Student: One lysine stands out at this site on carboxymuconolactone decarboxylase from an unclassified Streptomyces: it meets both a loop and a helix of our 66-residue minibinder.

The target sequence is: MSARTAAAVALLKESPETLDGFLKLSAIFESTTLDPHSRETVVLTVAERHQCHLCVDMHEAKMAALGPAPDAERLAAVRTFTLRVLASSGAVSDEDLAAFAKAGYTRRNALEVVLGVGTYTLSTFANRLTRAA

The starting binder is: MIKEVLEKFKKYVDDDKIVEELFEENQKLVEEFFKKNKIDYESKGILLNYFKNPYAVTYLLDKVDQ

This is the structural model for those sequences.
């Protein structure tokens, strides 16, 4: 894991601006109002969708370290919403928004999902382009 | 110093609670390192969150080694 991470960072450093942007966005995403399990669910959903195996392994470890989620149904809702954002390029339906809200997420959380999608599309695309993943 | 602290952050990067404790213990040293290397951050909370990202910790260790 750490050797693969070091290789990924070395390849990403070819554009210091890209690496810097990713590090800043990920730190900001960690400060959002999404709870830790929801944040990792967004990231894992993006990593799986974009087939970044390094990212999946990394974030599965982070999810495991959080311990059991108190509300699996809620996490399923944010996973579904994240997939709908990805599939529609952000143009989710009113039904998608309503289902997300019914699960207890806010309009602010919907935007924070978008932040997570952008942040981790950046890293997953970079890892796949450079052959790190 | 800073290298030994960063190695601890790397070891525990997946455990948010331990990362938070390490940050509290070493905040001044970390802030001085970021200032020395001209790495901007908006708040102490954002600075802490760098250490939850394995890419960030790996990058910071590389800066120590030149």
């Amino acid at each position: 894991m750490s050797a693969r991470t070091a290789a990924a960072v070395a390849l990403l450093k070819e554009s210091p601006e890209t690496l810097d942007g990713f590090l800043k966005l990920s730190a900001i995403f960690e400060s959002t109002t999404l709870d830790p399990h929801s944040r990792e669910t967004v990231v894992l959903t993006v990593a799986e969708r974009h087939q970044c195996h390094l990212c999946v392994d990394m974030h599965e470890a982070k999810m495991a370290a959080l311990g059991p989620a108190p509300d699996a149904e809620r996490l399923a809702a944010v996973r579904t919403f994240t997939l709908r954002v990805l599939a529609s390029s952000g143009a989710v339906s009113d039904e998608d928004l309503a289902a997300f809200a019914k699960a207890g997420y806010t309009r602010r959380n919907a935007l924070e999902v978008v932040l997570g999608v952008g942040t981790y599309t950046l890293s997953t695309f970079a890892n796949r382009l450079t052959r790190a993943a | 110093m800073i290298k030994e602290v960063l190695e601890k952050f790397k070891k525990y990067v997946d455990d948010d609670k331990i990362v938070e404790e390490l940050f509290e213990e070493n905040q001044k040293l970390v802030e001085e390192f970021f200032k020395k290397n001209k790495i901007d951050y908006e708040s102490k909370g954002i600075l802490l969150n760098y250490f939850k990202n394995p890419y960030a910790v790996t990058y910071l260790l590389d800066k120590v080694d030149q």

How do they fit together?

Tutor: Every structure and outcome here is a model's prediction, not a measurement. That lysine, target K62, forms a salt bridge with binder D14 and hydrogen bonds with the backbone of binder V13 and K52. Binder helix 3 lies across target L23, A27 and I28. On helix 4, Y55 nestles among target residues including V9, L12, F22 and M58, while D62 pairs with target K13. Binder D16 sits near a like charge, target E30. We'll call the best design so far the template.

Student: The first trial makes D40E and D62E. My colleague thinks it binds more poorly than the start. Is that true?

Tutor: No, it is predicted to bind more strongly, and it becomes the template. Binder position 40 still only grazes target K24, and 62 keeps its salt bridge to target K13. Glutamate's extra reach might help, but the unchanged contacts don't explain the gain.

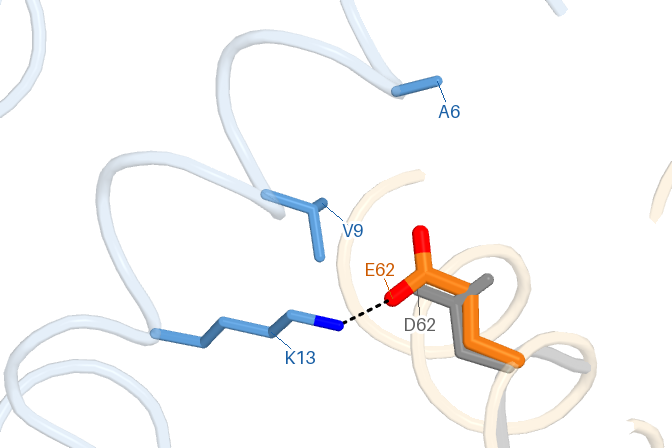
Binder D62E near target A6, V9 and K13, with the old side chain gray, the new one orange and target residues blue. Only one of the repeated predictions is pictured each time, with dashes for its possible hydrogen bonds; only those that persist from model to model count as bonds in the text.

Student: Hypothetically, would D14A with P54S make binding worse or better?

Tutor: Far worse, by prediction, with no reliable pose. Alanine cannot form D14's salt bridge to target K62. Serine replaces a rigid proline that starts helix 4 and rests on target M1, M58 and K62. Either loss could matter.

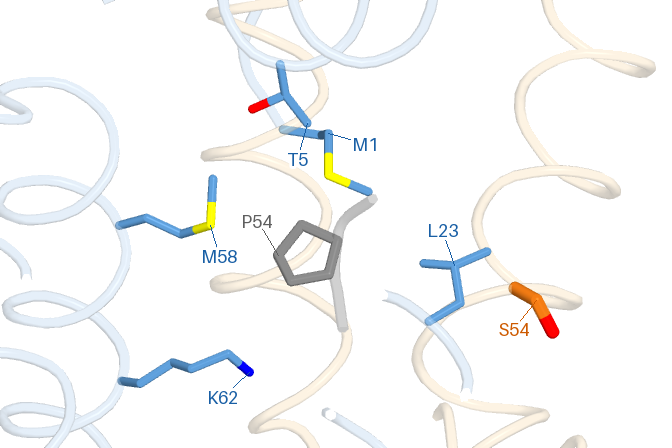
Binder P54S, overlaid on the template's pose, near target M1, M58 and K62.

Student: Are D14F and D16Y expected to increase affinity?

Tutor: Yes, an increase is expected, and both enter the template. F14 trades the salt bridge for packing against target M58, A61 and K62. Y16 removes the negative charge beside target E30, hydrogen bonds to E30 and K62, and leans on K62. A lysine's hydrocarbon stem suits aromatic rings, which may outweigh losing binder V13's hydrogen bond and the contacts of binder K10 and V57 with target M1.

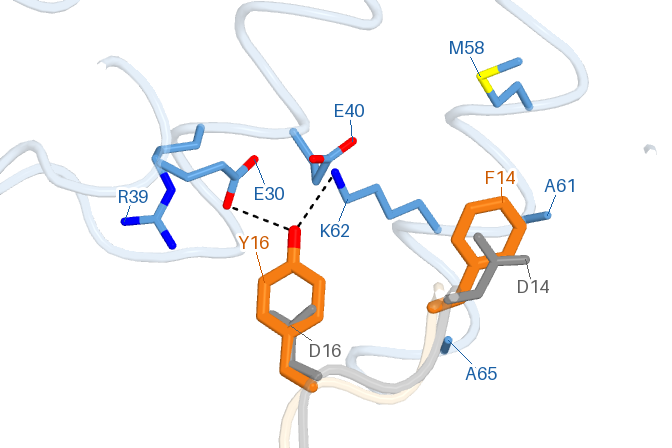
Binder D14F and D16Y near target E30, M58, A61 and K62.

Student: My colleague expects Y50F with A56L to bind more poorly than the template. Do you agree?

Tutor: Yes, the predicted drop is large, and the binder has no settled placement. Y50 covers target L23 and A27, and A56 also touches L23. Leucine may crowd that spot, or the tyrosine hydroxyl may matter; this pair cannot tell us which.

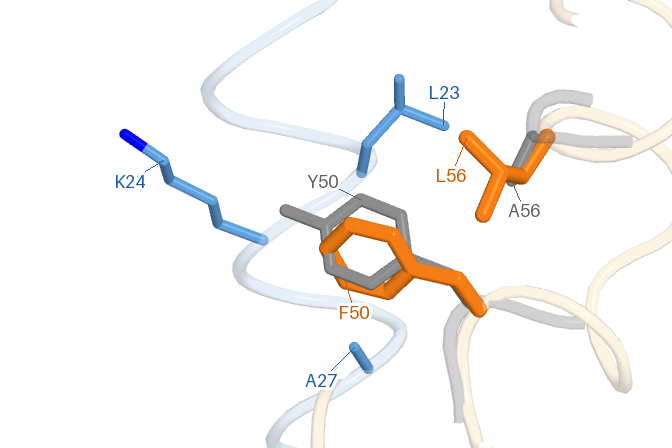
Binder Y50F and A56L near target L23, K24 and A27.

Student: Would N49G with E62D make things worse or better?

Tutor: Neither; predicted binding is comparable, so the template stays. Glycine gives up N49's hydrogen bond to the target A27 backbone and only brushes A27 and E30. D62 still pairs with target K13. Binder Y16 gains target L66, while binder K52 reaches target E30 but nears the positive R39. These shifts may offset one another.

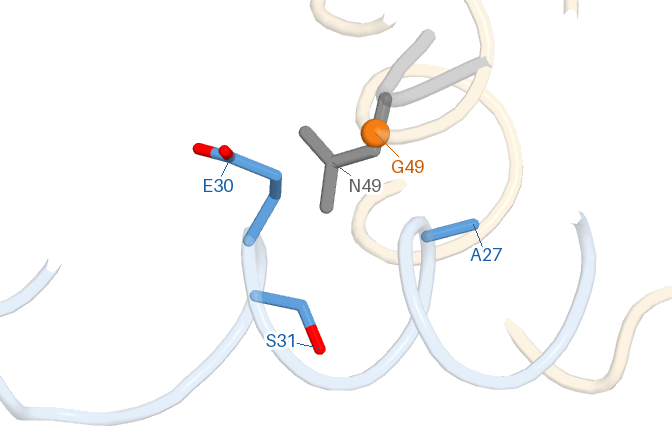
Binder N49G near target A27, E30 and S31.

Student: Should we expect higher affinity from P54M and E62W?

Tutor: No, a steep decrease is expected, without a dependable pose. Flexible methionine replaces the compact ring against target M58, and tryptophan cannot form the salt bridge to target K13. Both are plausible causes.

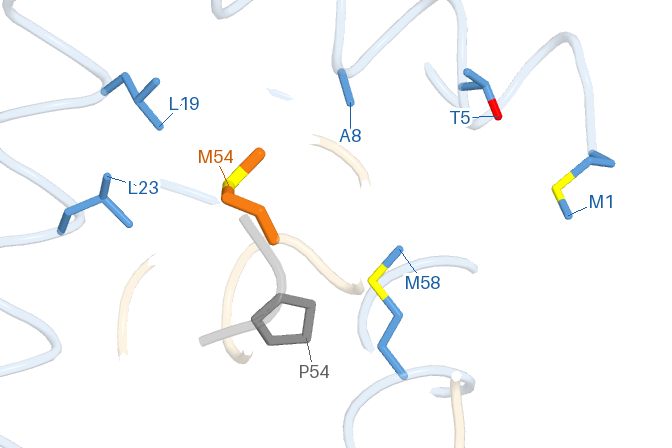
Binder P54M near target M1, T5, L23 and M58.

Student: Is my colleague right to think F14D with Y59F weakens binding?

Tutor: Yes, greatly, according to the model, which cannot place it with confidence. F14D removes the ring lying on target M58, A61 and K62. Y59F takes the hydroxyl from a ring against target L19 and L23. That looks milder, but its own effect is unknown.

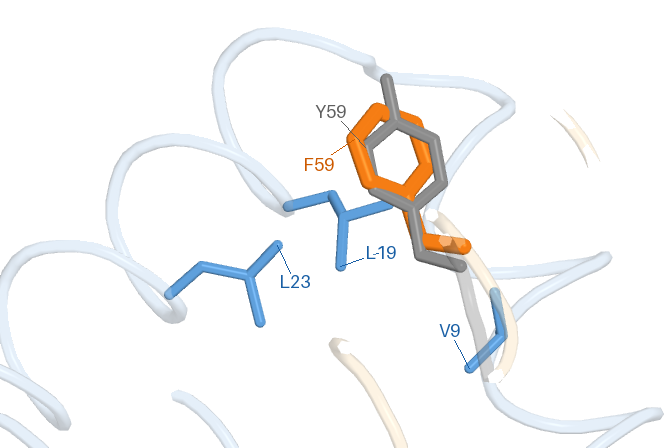
Binder Y59F near target V9, L19 and L23.

Student: Suppose F14D comes with Y16E instead. Worse or better?

Tutor: Far worse in the prediction. D14 touches only target A61. E16 makes a salt bridge to target K62, but replaces tyrosine's hydrogen bonds and packing with a negative charge near target E30 and E40. Binder K52 also approaches target R39. Repulsion and lost packing probably outweigh the new bridge.

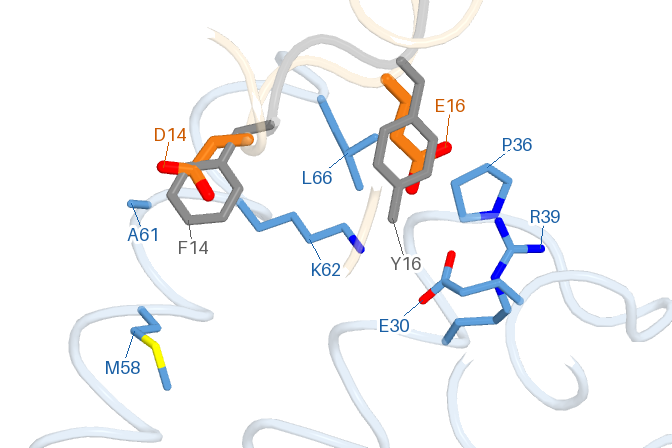
Binder Y16E and F14D near target E30, R39, A61 and K62.

Student: Is an affinity increase expected from I46S and K52R?

Tutor: Yes, the prediction improves, making this the template. Serine gives up isoleucine's packing on target A27 and I28, just skimming A27 and S31. R52 keeps the backbone hydrogen bond to target K62. Binder Y16 swaps its hydrogen bond from target K62 to R39 and touches L66, and binder N49 bonds to target S31. That rearrangement may help, though neither substitution can claim it alone.

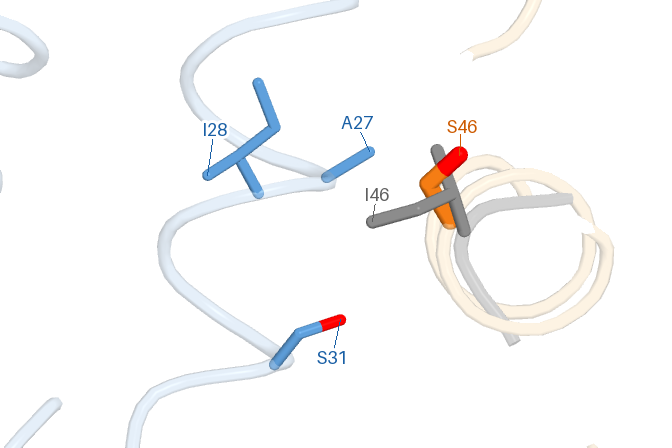
Binder I46S near target A27, I28 and S31.

Student: My colleague suspects N49R with N53V binds less well. What is your opinion?

Tutor: The model agrees, by a wide margin, and finds no convincing arrangement. N49 hydrogen bonds to target S31 and the A27 backbone, and N53 to target S26. Arginine may be too long here, and valine's side chain cannot hydrogen bond. Since glycine was tolerated at 49, losing that asparagine seems an insufficient explanation.

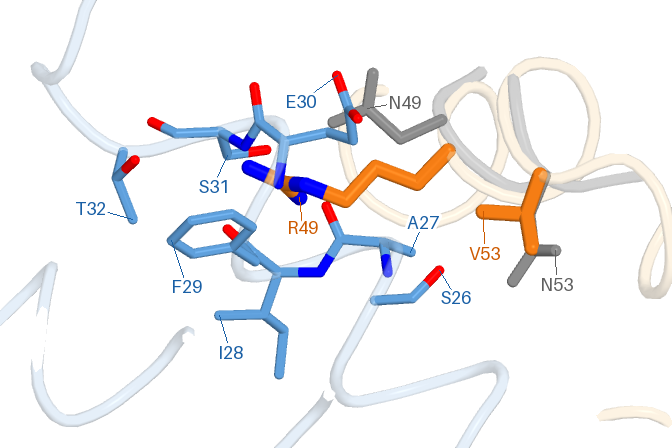
Binder N49R and N53V, overlaid on the template's pose, near target S26, A27, E30 and S31.

Student: Hypothetically, would K10E and S46I hurt or help?

Tutor: They are predicted to help, and both are carried forward. E10 keeps the contact with target M1 and adds a hydrogen bond to its backbone. I46 again covers target A27 and I28, a nonpolar patch suited to it. Binder R52 gains contact with target E30, while binder N49 loses its bond to target S31. Isoleucine's return hints that serine was not behind the earlier gain.

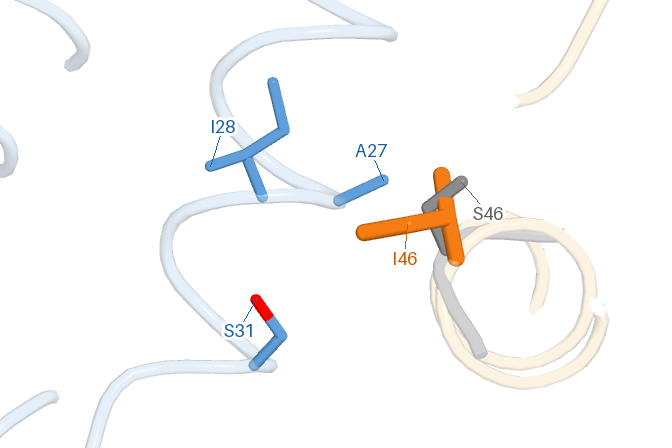
Binder S46I near target A27, I28 and S31.

Student: Are E10L and E62A expected to raise affinity?

Tutor: No, a large fall is expected. L10 has no lasting contact with the target, and A62 hardly reaches target K13, so a hydrogen bond and a salt bridge disappear together. Binder I46, R52 and P54 also lose target I28, E30 and M1, respectively, suggesting wider loosening.

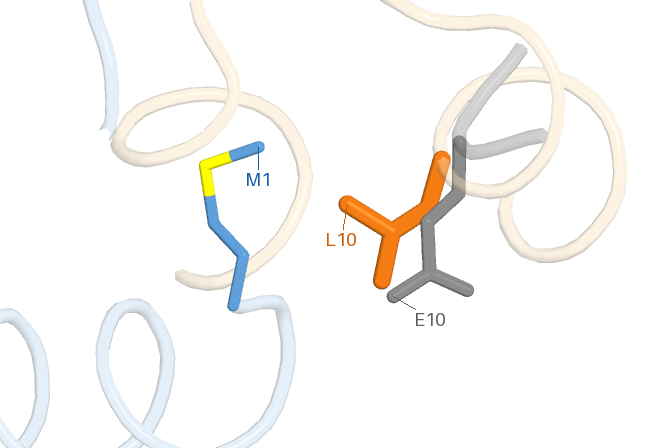
Binder E10L near target M1.

Student: And E10L with A56N? My colleague says it binds more poorly than the template.

Tutor: Your colleague matches the prediction: much more poorly, with its position unresolved. Leucine cannot supply E10's hydrogen bond to target M1, and asparagine puts a larger, polar group against the greasy target L23. Both E10L variants fare badly, but each carries another substitution.

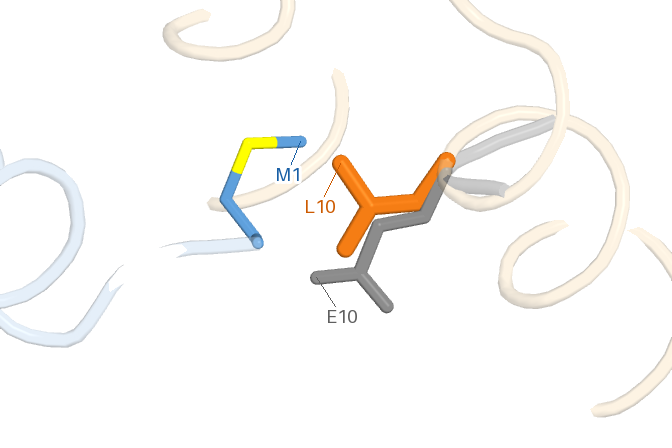
Binder E10L, overlaid on the template's pose, near target M1.

Student: Would I46D with R52I be worse or better?

Tutor: Much worse, the model says, and no trustworthy pose emerges. Aspartate brings charge to target A27 and I28, perhaps costlier than the neutral serine. Isoleucine replaces the long, positive R52 beside target E30. R52's bond to target K62 uses its backbone, so needn't depend on the side chain.

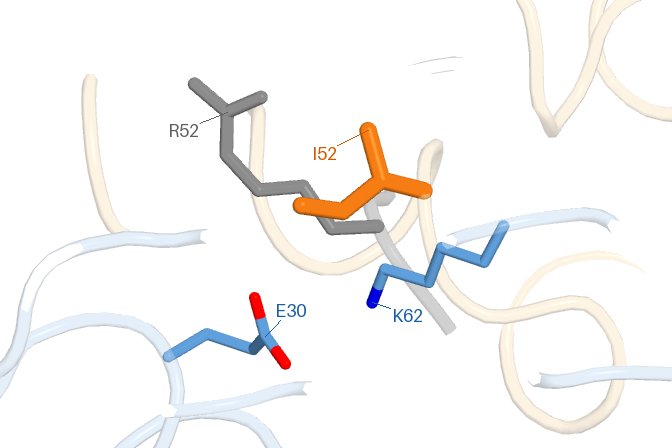
Binder R52I near target E30 and K62.

Student: Do you expect Y50R and N53H to increase affinity?

Tutor: No, I expect a sharp decrease, and the modelled placement is uncertain. Arginine puts charge where Y50 covers target L23 and A27. Histidine can hydrogen bond, but its ring may not fit where N53 meets target S26.

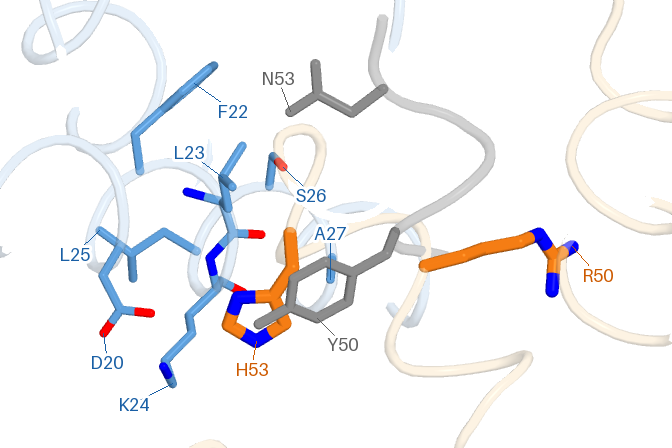
Binder Y50R and N53H, overlaid on the template's pose, near target L23, S26 and A27.

Student: Is it true, as my colleague believes, that F14V with E40D binds more poorly?

Tutor: Yes, predicted binding is weaker, though it doesn't collapse. V14 still touches target A61 and K62, with a smaller side chain, and D40 grazes target K24 as before. Binder Y16 exchanges its hydrogen bond to target R39 for one to target E40 and packs against E30. Binder Y50 loses target L23, and binder R52 loses target E30. Valine may brace this region less well, but E40D could contribute.

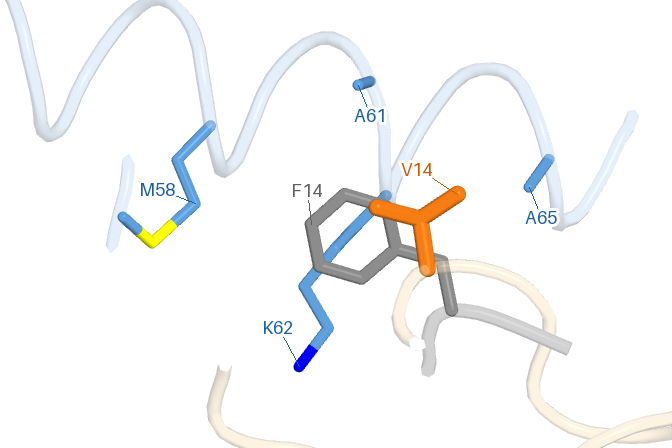
Binder F14V near target M58, A61, K62 and A65.

Student: What would F14Y and R52Y do, hinder or help?

Tutor: Hinder severely, by prediction, leaving no credible pose. Position 14 adds a hydroxyl to the ring against target A61 and K62, where it may lack room or a partner. Tyrosine at 52 removes a positive charge beside target E30, as isoleucine did. The two effects can't be separated.

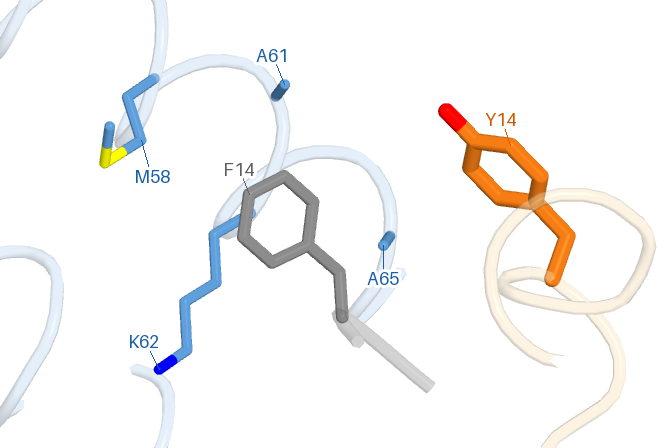
Binder F14Y, overlaid on the template's pose, near target M58, A61, K62 and A65.

Student: Is higher affinity expected with Y16F and I46P?

Tutor: No, far lower affinity is expected, with no well-defined complex. Phenylalanine might still lie on target K62 and L66, but lacks the hydroxyl that bonds to target E30 and R39. Proline may distort binder helix 3 where I46 meets target A27 and I28.

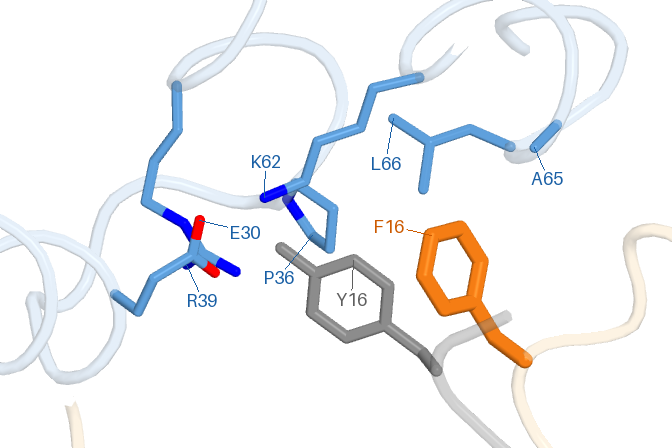
Binder Y16F, overlaid on the template's pose, near target E30, R39, K62 and L66.

Student: Which design comes out best overall?

Tutor: The template from the K10E and S46I trial. Relative to the start it carries K10E, D14F, D16Y, D40E, K52R and D62E. It is predicted to bind far better, with a confidently modelled interface.

Its sequence is: MIKEVLEKFEKYVFDYKIVEELFEENQKLVEEFFKKNKIEYESKGILLNYFRNPYAVTYLLEKVDQ

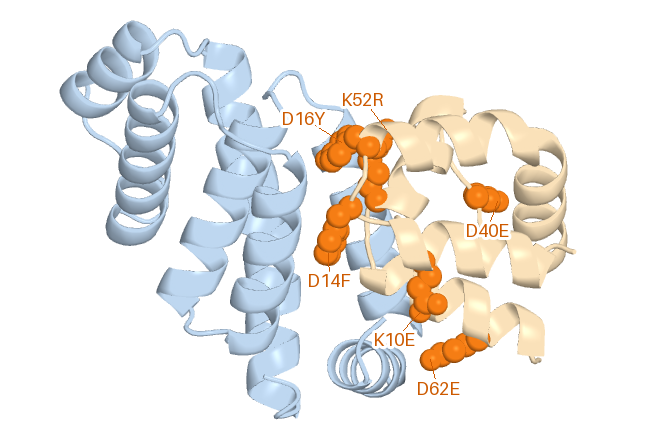
The final complex, with the target pale blue, the binder pale orange and side chains that differ from the start as orange spheres.

Student: So what does this target want from a binder?

Tutor: The predictions favor aromatic rings around target K62: binder F14 against its stem and A61, and Y16 with a hydroxyl for target E30 and R39. They favor a long, positive residue at binder 52 near target E30, an acid at binder 62 for target K13, and glutamate at binder 10 for the target M1 backbone.

The modelled nonpolar core uses binder I46 and Y50 over target L23, A27 and I28, compact P54 and A56 against target M58 and L23, and Y59 on target L19. Binder N53 adds a hydrogen bond to target S26. Binder Y55 is deeply engaged and bonds to target N127, but no trial varies it. Binder 46 tolerates serine, and 49 glycine.

The predictions disfavor acids at binder 14 and 16, larger residues at 53, 54 or 56, charge at 46 or 50, proline within helix 3, and losing the acid at 62. Because the substitutions come in pairs, each of these preferences remains an inference.